# Single and paired replacements in a helical minibinder against a ParE-like toxin domain

This site poses a mixed chemical problem. A greasy strand surface offers aliphatic and aromatic side chains, but basic residues border it on one side and acidic ones on another. A binder must cover the nonpolar part while placing the right charge at each edge.

The target is a ParE-like toxin domain-containing protein from bacteria; ParE proteins are the toxin halves of toxin-antitoxin pairs. The structures and binding effects described here are computed, and however plausible, none has been measured.

Target sequence: MQSRTTRQFWRLFRDLPFPAQRDAKRAYRLFQSNPAHPGLQFKRLEGEDNIYSVRIGLEYRALAVMKKDRVVWYWIGGHSEYDHLV

Starting binder sequence: EEEDVWEDLKELVKLVAEAIRLVDDYIRNGKGIDEKDIKKFMRKMMRFMADIQFRRVERADSSGGSSLASKVVDIFEDILDALEKFMDFLLRQ

The predicted pose of the binder on its target:
């Protein structure tokens, strides 16, 4: 499974507070070694065939599209913004 | 590749038109924020953005993309990001 990030993801990442940036980097490394780790809560969004989320610390989430053996991380943001998308 | 960008532009135009109607209902017609309609619209934007981002990765991996097409898609992403932030703002009102 190939894991990729996009330019939009990194622009959103840059706008995060520094502690959230640290948590995101930790979550990304954890995902690479164990996507099933319970702390990630890597799950498919209800009603979507190929869009997934992970938890980043207590207050943040990231979104990916997964198809054709690729995982493409394209969004990261706070939980309230995430709740508007799901 | 150029056909994909054209189809993306047409979909983006439809999304912008829908956003204008939502704003018009709120601002000009005196209707309150319909949270359900705004969230439904944001979900549609999320799906479209996911598709665009995935195809950009596919194109980069296949080495077939053009510099102009890449710049145009950058603009699409910027517009979608701005729309998302605006919809988030409306939901907080």
């Amino acid at each position: 499974m190939q894991s990729r990030t996009t330019r939009q993801f990194w622009r959103l990442f840059r706008d995060l507070p520094f502690p959230a940036q640290r948590d995101a980097k930790r979550a990304y490394r954890l995902f690479q070694s164990n996507p099933a780790h319970p702390g990630l809560q890597f799950k498919r969004l209800e009603g979507e065939d190929n869009i997934y989320s992970v938890r980043i610390g207590l207050e943040y989430r990231a979104l990916a599209v997964m198809k054709k053996d690729r995982v493409v991380w394209y969004w990261i943001g706070g939980h309230s913004e995430y709740d508007h998308l799901v | 590749e150029e056909e994909d960008v054209w189809e993306d532009l047409k979909e983006l135009v439809k999304l912008v038109a829908e956003a204008i109607r939502l704003v018009d209902d709120y601002i000009r017609n005196g209707k309150g924020i319909d949270e359900k309609d705004i969230k439904k619209f944001m979900r549609k934007m999320m799906r479209f953005m996911a598709d665009i981002q995935f195809r950009r990765v596919e194109r980069a991996d296949s080495s077939g993309g053009s510099s102009l097409a890449s710049k145009v898609v950058d603009i699409f992403e910027d517009i979608l990001d701005a729309l998302e932030k605006f919809m988030d703002f409306l939901l907080r009102q």

The binder is a 93-residue minibinder that meets the target through its helices 2 and 3. On the target, Ile51, Leu63, Val65, Val72 and Tyr74 form the greasy surface. Arg4, Arg7, Arg11, Lys67, Lys68 and Arg70 supply positive charge; Glu46, Glu48, Glu81 and Asp83 supply negative charge. Each trial modifies the working design, the best predicted binder so far.

## Trial 1: E58H

Glu58, in binder helix 2, forms a salt bridge with target Lys68. The replacement is histidine. The variant is a poorer predicted binder than the working design, which stays unchanged. His58 makes only slight contact with target Arg70. Histidine carries no negative charge, so losing the attraction to Lys68 is a likely reason.

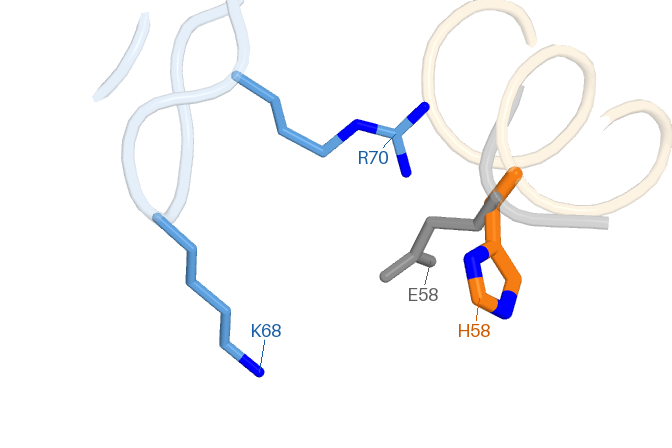
E58H, with the old side chain in gray, the new one in orange, and target Lys68 and Arg70 in blue. Only one of the repeated predictions is pictured each time, with dashes for its possible hydrogen bonds; only those that persist from model to model count as bonds in the text.

## Trial 2: M46Q

Met46, in binder helix 2, packs against target Leu45, Glu48, Ile51, Leu63 and Leu85. Glutamine takes its place. This makes a far poorer predicted binder, and Met46 is kept. The model finds no reliable placement for the variant, so there are no new contacts to read. Glutamine's polar amide probably suits this largely nonpolar pocket badly.

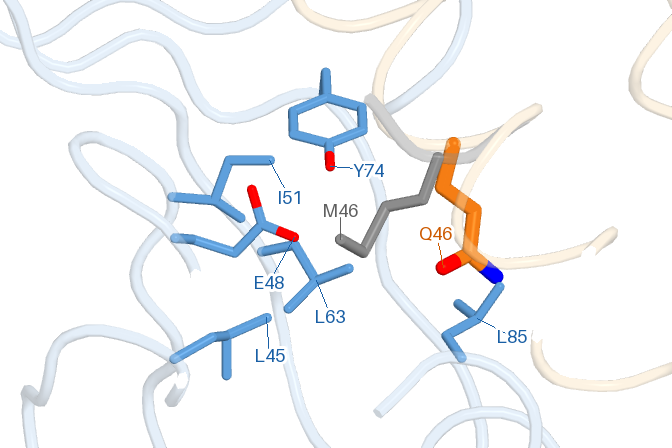
M46Q, laid onto the earlier design's pose, with target Leu45, Glu48, Ile51, Leu63, Tyr74 and Leu85.

## Trial 3: E84L

Glu84, in binder helix 3, hydrogen-bonds to target Trp75. It is replaced by leucine. The result is a better predicted binder, and Leu84 enters the working design. The new side chain only grazes target Leu85. Elsewhere, binder Met46 gains Trp75 and loses Leu45, Asp81 now packs on Gln8, and Asp51 loses its salt bridge with Lys67. These mixed changes do not clearly explain the gain.

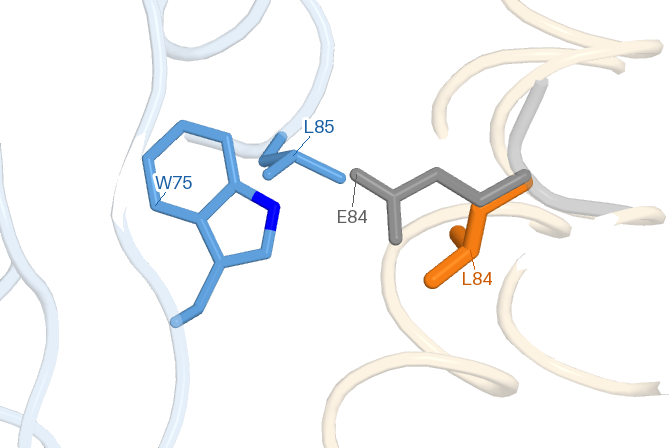
E84L, with target Trp75 and Leu85.

## Trial 4: A50W and Q53F

Both positions lie in binder helix 2. Ala50 packs on target Tyr74; Gln53 hydrogen-bonds to Thr6 and packs on Thr6, Gln8 and Tyr74. Tryptophan and phenylalanine replace them. Together they give a far poorer predicted binder, and neither is kept. Trp50 reaches target Val65, Val72 and Tyr74, and Phe53 reaches Val72, but the whole pose shifts and binder Met42 loses His84 and Leu85. The added bulk may force that shift, though the pair cannot be separated.

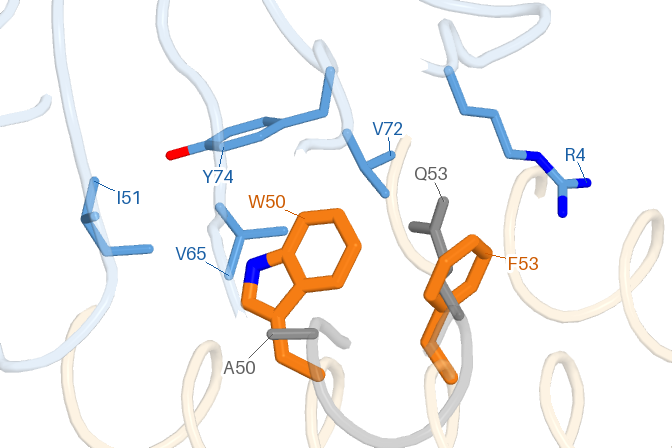
A50W and Q53F, with the old binder laid onto the new pose and target Arg4, Ile51, Val65, Val72 and Tyr74.

## Trial 5: E58A and D88L

Glu58 pairs with target Lys68. Asp88, in binder helix 3, hydrogen-bonds to target His84 but sits near the like charge of Glu81. The replacements are alanine and leucine. Compared with the working design, the double variant is a poorer predicted binder and is set aside. Ala58 merely brushes target Arg70, while Leu88 packs on Glu81 and His84. Losing two polar interactions may outweigh that packing; how much each replacement contributes is unknown.

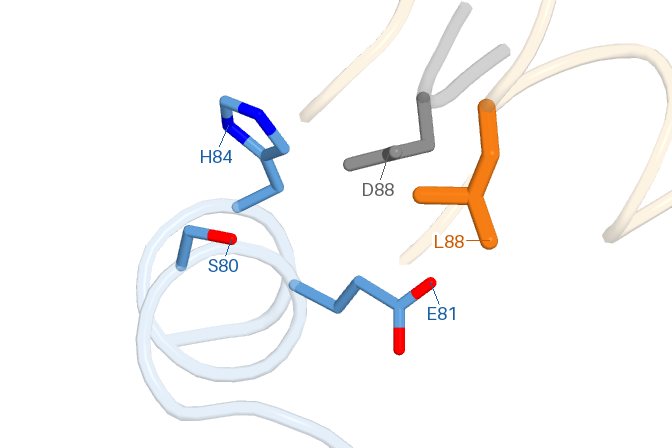
D88L, with target Ser80, Glu81 and His84.

## Trial 6: F54H

Phe54, in binder helix 2, packs on target Val65, Lys67, Arg70 and Val72. Histidine replaces it. Predicted binding is far poorer, so Phe54 stays. No dependable pose emerges for the variant. Histidine is aromatic too, but smaller and more polar, which probably weakens packing against the two valines.

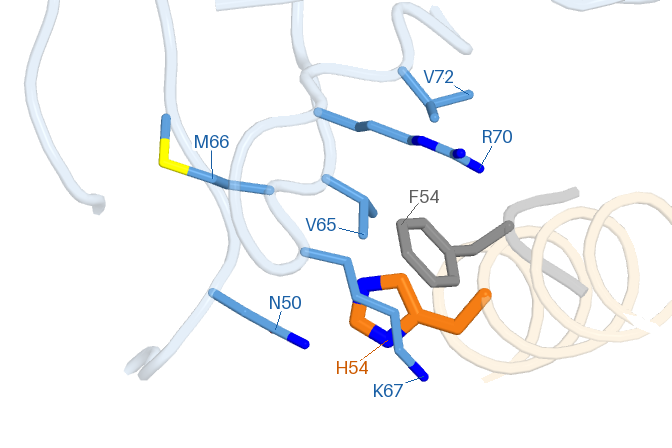
F54H, with target Asn50, Val65, Met66, Lys67, Arg70 and Val72.

## Trial 7: K39R and F54Y

Lys39, in binder helix 2, packs on target His84, and Phe54 covers Val65, Lys67, Arg70 and Val72. Arginine and tyrosine come in together. The pair is a better predicted binder, and both replacements are carried forward. Arg39 keeps His84 and adds a hydrogen bond to the backbone of target Asp83. Tyr54 keeps all of the old packing and adds hydrogen bonds to Arg70 and to the backbone of Lys67. Tyrosine's hydroxyl, added to a retained aromatic ring, plausibly helps, but the gain cannot be assigned to either residue.

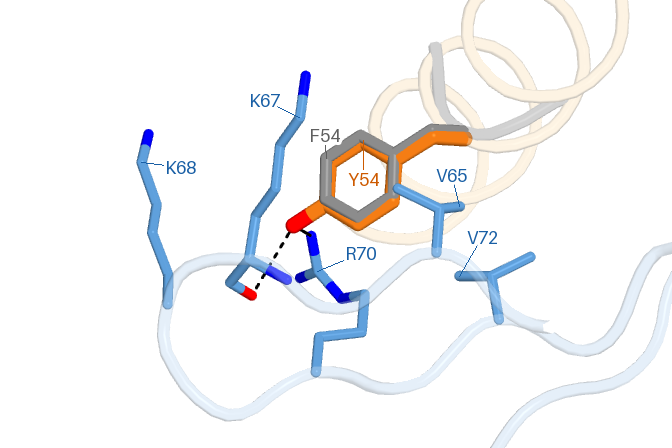
F54Y, with target Val65, Lys67, Lys68, Arg70 and Val72.

## Trial 8: R47I

Arg47, in binder helix 2, packs on target Glu48 and forms a salt bridge with it. Isoleucine is the replacement. The variant proves a far poorer predicted binder, and Arg47 remains. Ile47 packs on target Ile51 instead, while binder Met49 loses Tyr74 and Gln53 loses its hydrogen bond to Thr6. The likely cost is the lost charge pairing with Glu48.

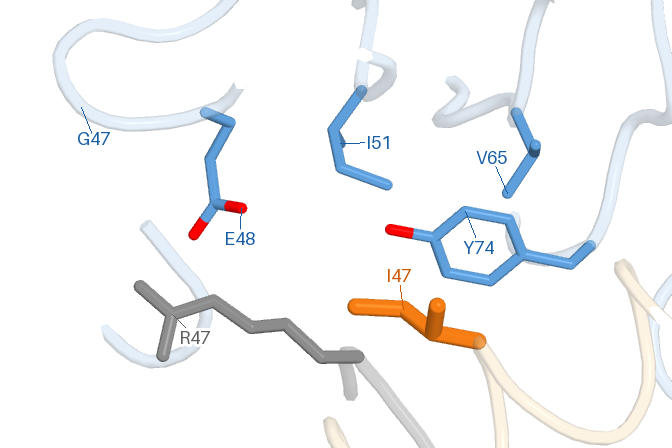
R47I, with target Gly47, Glu48, Ile51, Val65 and Tyr74.

## Trial 9: E58A and E77R

In the working design Glu58 now has only slight contact with target Arg70, while Glu77, in binder helix 3, forms a salt bridge with Arg7. Alanine and arginine replace them. The combination is a far poorer predicted binder and is dropped. The model gives no trustworthy arrangement. Arg77 would put positive charge near target Arg7, a plausible source of repulsion, but E58A may contribute as well.

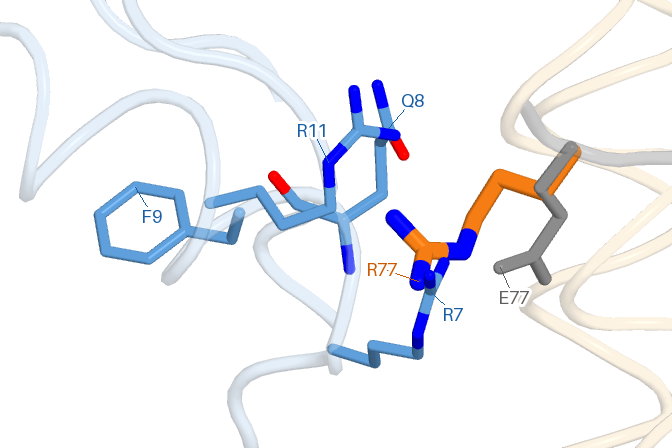
E77R, laid onto the earlier design's pose, with target Arg7, Gln8, Phe9 and Arg11.

## Trial 10: Q53S and M87F

Gln53 hydrogen-bonds to target Thr6 and packs on Thr6, Gln8 and Tyr74. Met87, in binder helix 3, has no steady target contact. Serine and phenylalanine replace them. The double variant is a better predicted binder, so Ser53 and Phe87 join the working design. Ser53 retains only Tyr74, and Phe87 still has no steady contact. Binder Met46 and Ala50 both gain Ile51, although Met46 loses Trp75 and Leu85. The contacts do not settle which replacement helps, or why.

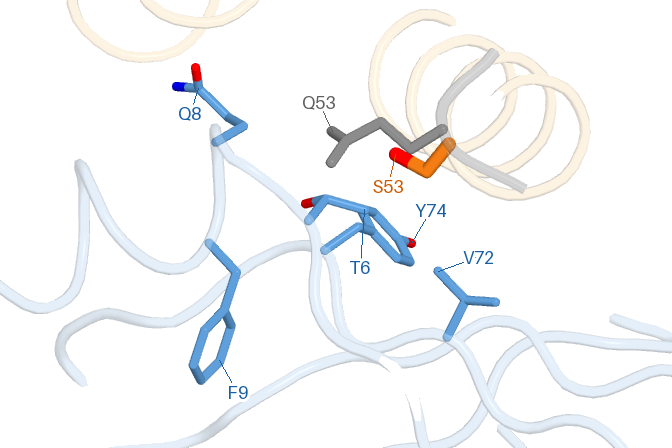
Q53S, with target Thr6, Gln8, Phe9, Val72 and Tyr74.

## Trial 11: M49H and E77N

Met49, in binder helix 2, packs on target Tyr74. Glu77 packs on Gln8 and forms a salt bridge with Arg7. Histidine and asparagine are introduced. Measured against the working design, this is a poorer predicted binder, and both original residues stay. His49 still packs on Tyr74 and Asn77 on Gln8, but the salt bridge is gone. Neutral asparagine cannot replace that charge pairing, a likely part of the loss, though M49H is not excluded.

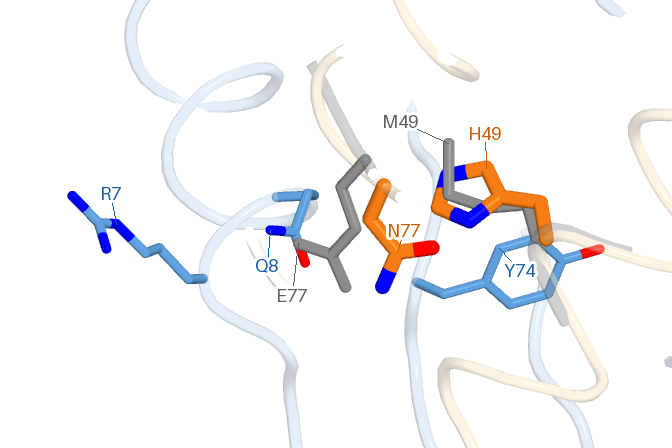
M49H and E77N, with target Arg7, Gln8 and Tyr74.

## Trial 12: R47K and D81T

Arg47 packs on and pairs with target Glu48; Asp81, in binder helix 3, packs on Gln8. Lysine and threonine replace them. The variant is about an equal predicted binder, and the working design is left as it was. Lys47 keeps the Glu48 salt bridge and adds Ile51, and Thr81 adds a hydrogen bond to Gln8. Preserving positive charge at position 47 probably explains why little changes.

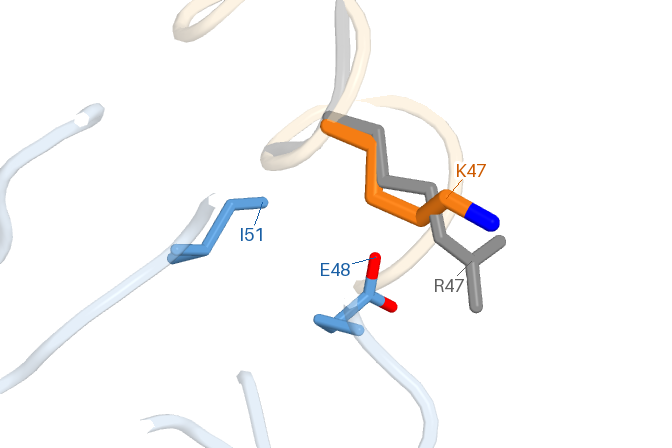
R47K, with target Glu48 and Ile51.

## Trial 13: M42R and R43N

Both residues are in binder helix 2. Met42 packs on target His84 and Leu85. Arg43 hydrogen-bonds to the backbone of Glu46, packs on Glu48 and Val86, and forms a salt bridge with Glu48. Arginine and asparagine replace them, giving a far poorer predicted binder that is not adopted. Arg42 pairs with target Glu81, but Asn43 scarcely meets Tyr74, the pose shifts, and binder Met46 loses Ile51 and Leu63. Short, uncharged Asn43 cannot pair with Glu48, one probable factor; the two effects remain entangled.

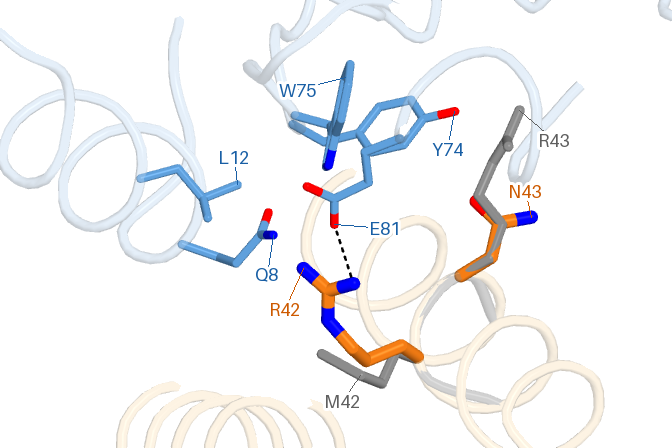
M42R and R43N, with the old binder laid onto the new pose and target Gln8, Leu12, Tyr74, Trp75 and Glu81.

## Trial 14: Y54E and K85E

Tyr54 packs on target Val65, Lys67, Arg70 and Val72. Lys85, in binder helix 3, lightly touches Leu12 and Glu81. Glutamate replaces both. The outcome is a far poorer predicted binder, and neither replacement is retained. Once more, no credible pose results. Glutamate could attract the basic residues near position 54, but it lacks an aromatic ring to cover the valines, a likely weakness; K85E may add to it.

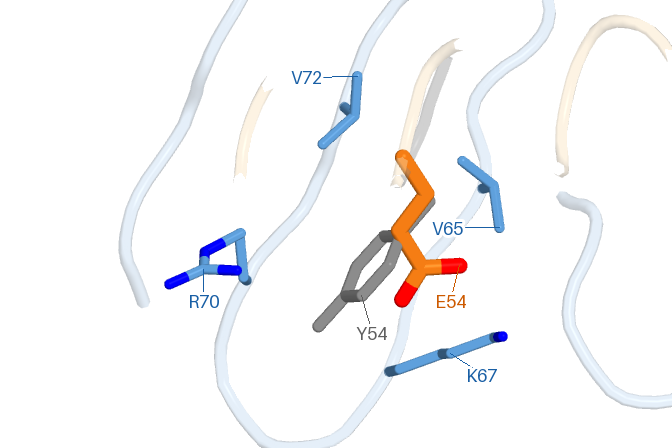
Y54E, laid onto the earlier design's pose, with target Val65, Lys67, Arg70 and Val72.

## Trial 15: R39L

Arg39 hydrogen-bonds to the backbone of target Asp83. Leucine replaces it. Predicted binding is about the same, and Arg39 stays in the working design. Leu39 packs on target His84. Binder Arg43 turns from Glu46 and Glu48 to the backbones of Asp83 and His84. These substitute contacts may offset the loss.

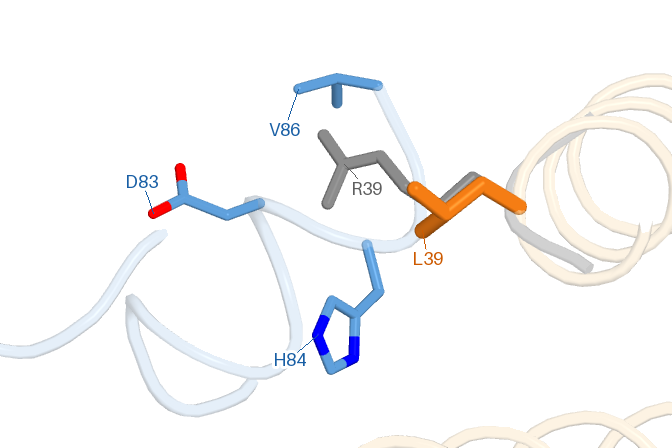
R39L, with target Asp83, His84 and Val86.

## Trial 16: D81L

Asp81 packs on target Gln8. The replacement is leucine. It makes about as good a predicted binder as the working design, which keeps Asp81. Leu81 still packs on Gln8 and adds Leu12. That modest nonpolar contact seems to bring no clear advantage.

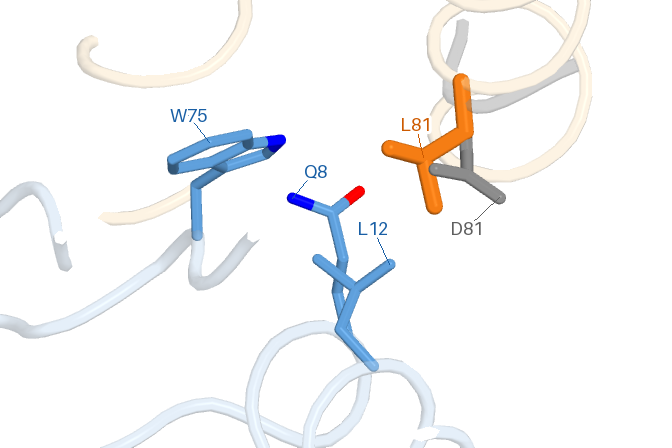
D81L, with target Gln8, Leu12 and Trp75.

## Trial 17: R43V

Arg43 hydrogen-bonds to the backbone of target Glu46, packs on Glu48 and Val86, and pairs with Glu48. Valine replaces it alone. This variant is a far poorer predicted binder, and Arg43 is kept. Val43 packs on target Leu85, the pose shifts, and binder Met42 loses His84 and Leu85. Valine can offer neither charge nor a side-chain hydrogen bond, which probably accounts for much of the loss.

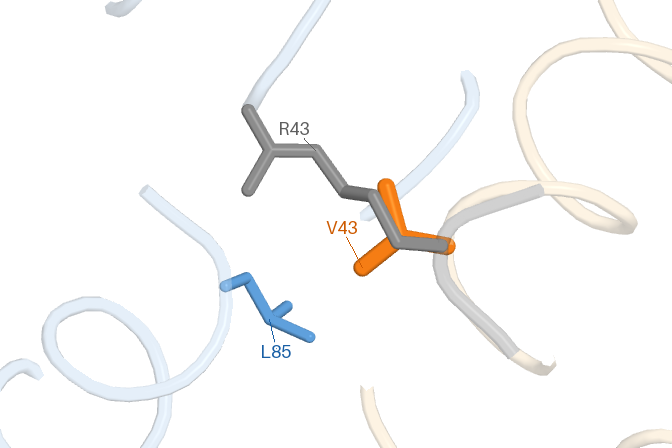
R43V, with the old binder laid onto the new pose and target Leu85.

## The resulting design

The best predicted binder is the working design from trial 10, carrying K39R, Q53S, F54Y, E84L and M87F. It is a far better predicted binder than the start, and its interface is modelled with confidence.

Final binder sequence: EEEDVWEDLKELVKLVAEAIRLVDDYIRNGKGIDEKDIRKFMRKMMRFMADISYRRVERADSSGGSSLASKVVDIFEDILDALLKFFDFLLRQ

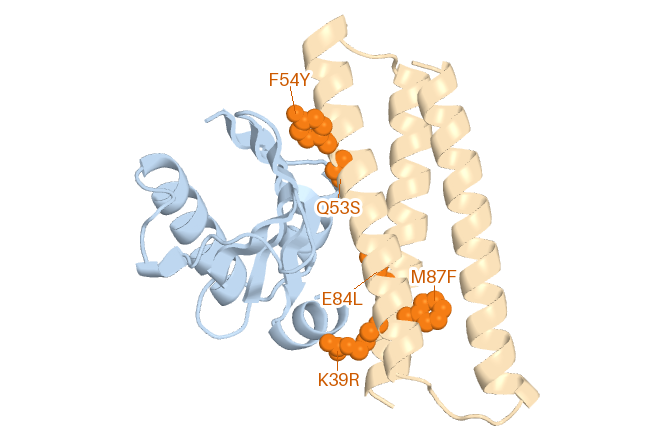
The whole final complex, with the target in pale blue, the binder in pale orange, and the side chains that differ from the start as orange spheres.

## What this target wants from a binder

The predictions favor a nonpolar centre in binder helix 2. Position 46 wants a greasy side chain such as methionine, facing target Ile51 and Leu63; glutamine fails there. Position 54 wants a large aromatic, phenylalanine or tyrosine, over Val65 and Val72; histidine fails, and so does glutamate, though that came with K85E. Large aromatics at 50 and 53 together are best avoided.

Beside this centre, positions 43 and 47 face acidic Glu48. Arginine suits both, and lysine appears to serve at 47. Valine at 43 and isoleucine at 47 are strongly disfavored. Position 39 is more forgiving, since arginine and leucine come out about equal.

In helix 3, acidic residues suit the target's basic edge: in the final model, Asp74, Glu77 and Asp78 all pair with Arg7, and Asp78 also with Arg11. Both changes at 77 accompany losses, but always alongside another replacement. Position 81 tolerates leucine, and apparently threonine. In helix 2, Asp61 pairs with Arg4 and Arg70, and glutamate is favored over histidine at 58.

Leucine at 84 is favored over glutamate, for reasons the contacts leave open. Serine at 53 and phenylalanine at 87 are favored only as a pair. The broad lesson is to keep grease over the strands, positive charge toward Glu48 and negative charge toward the arginines.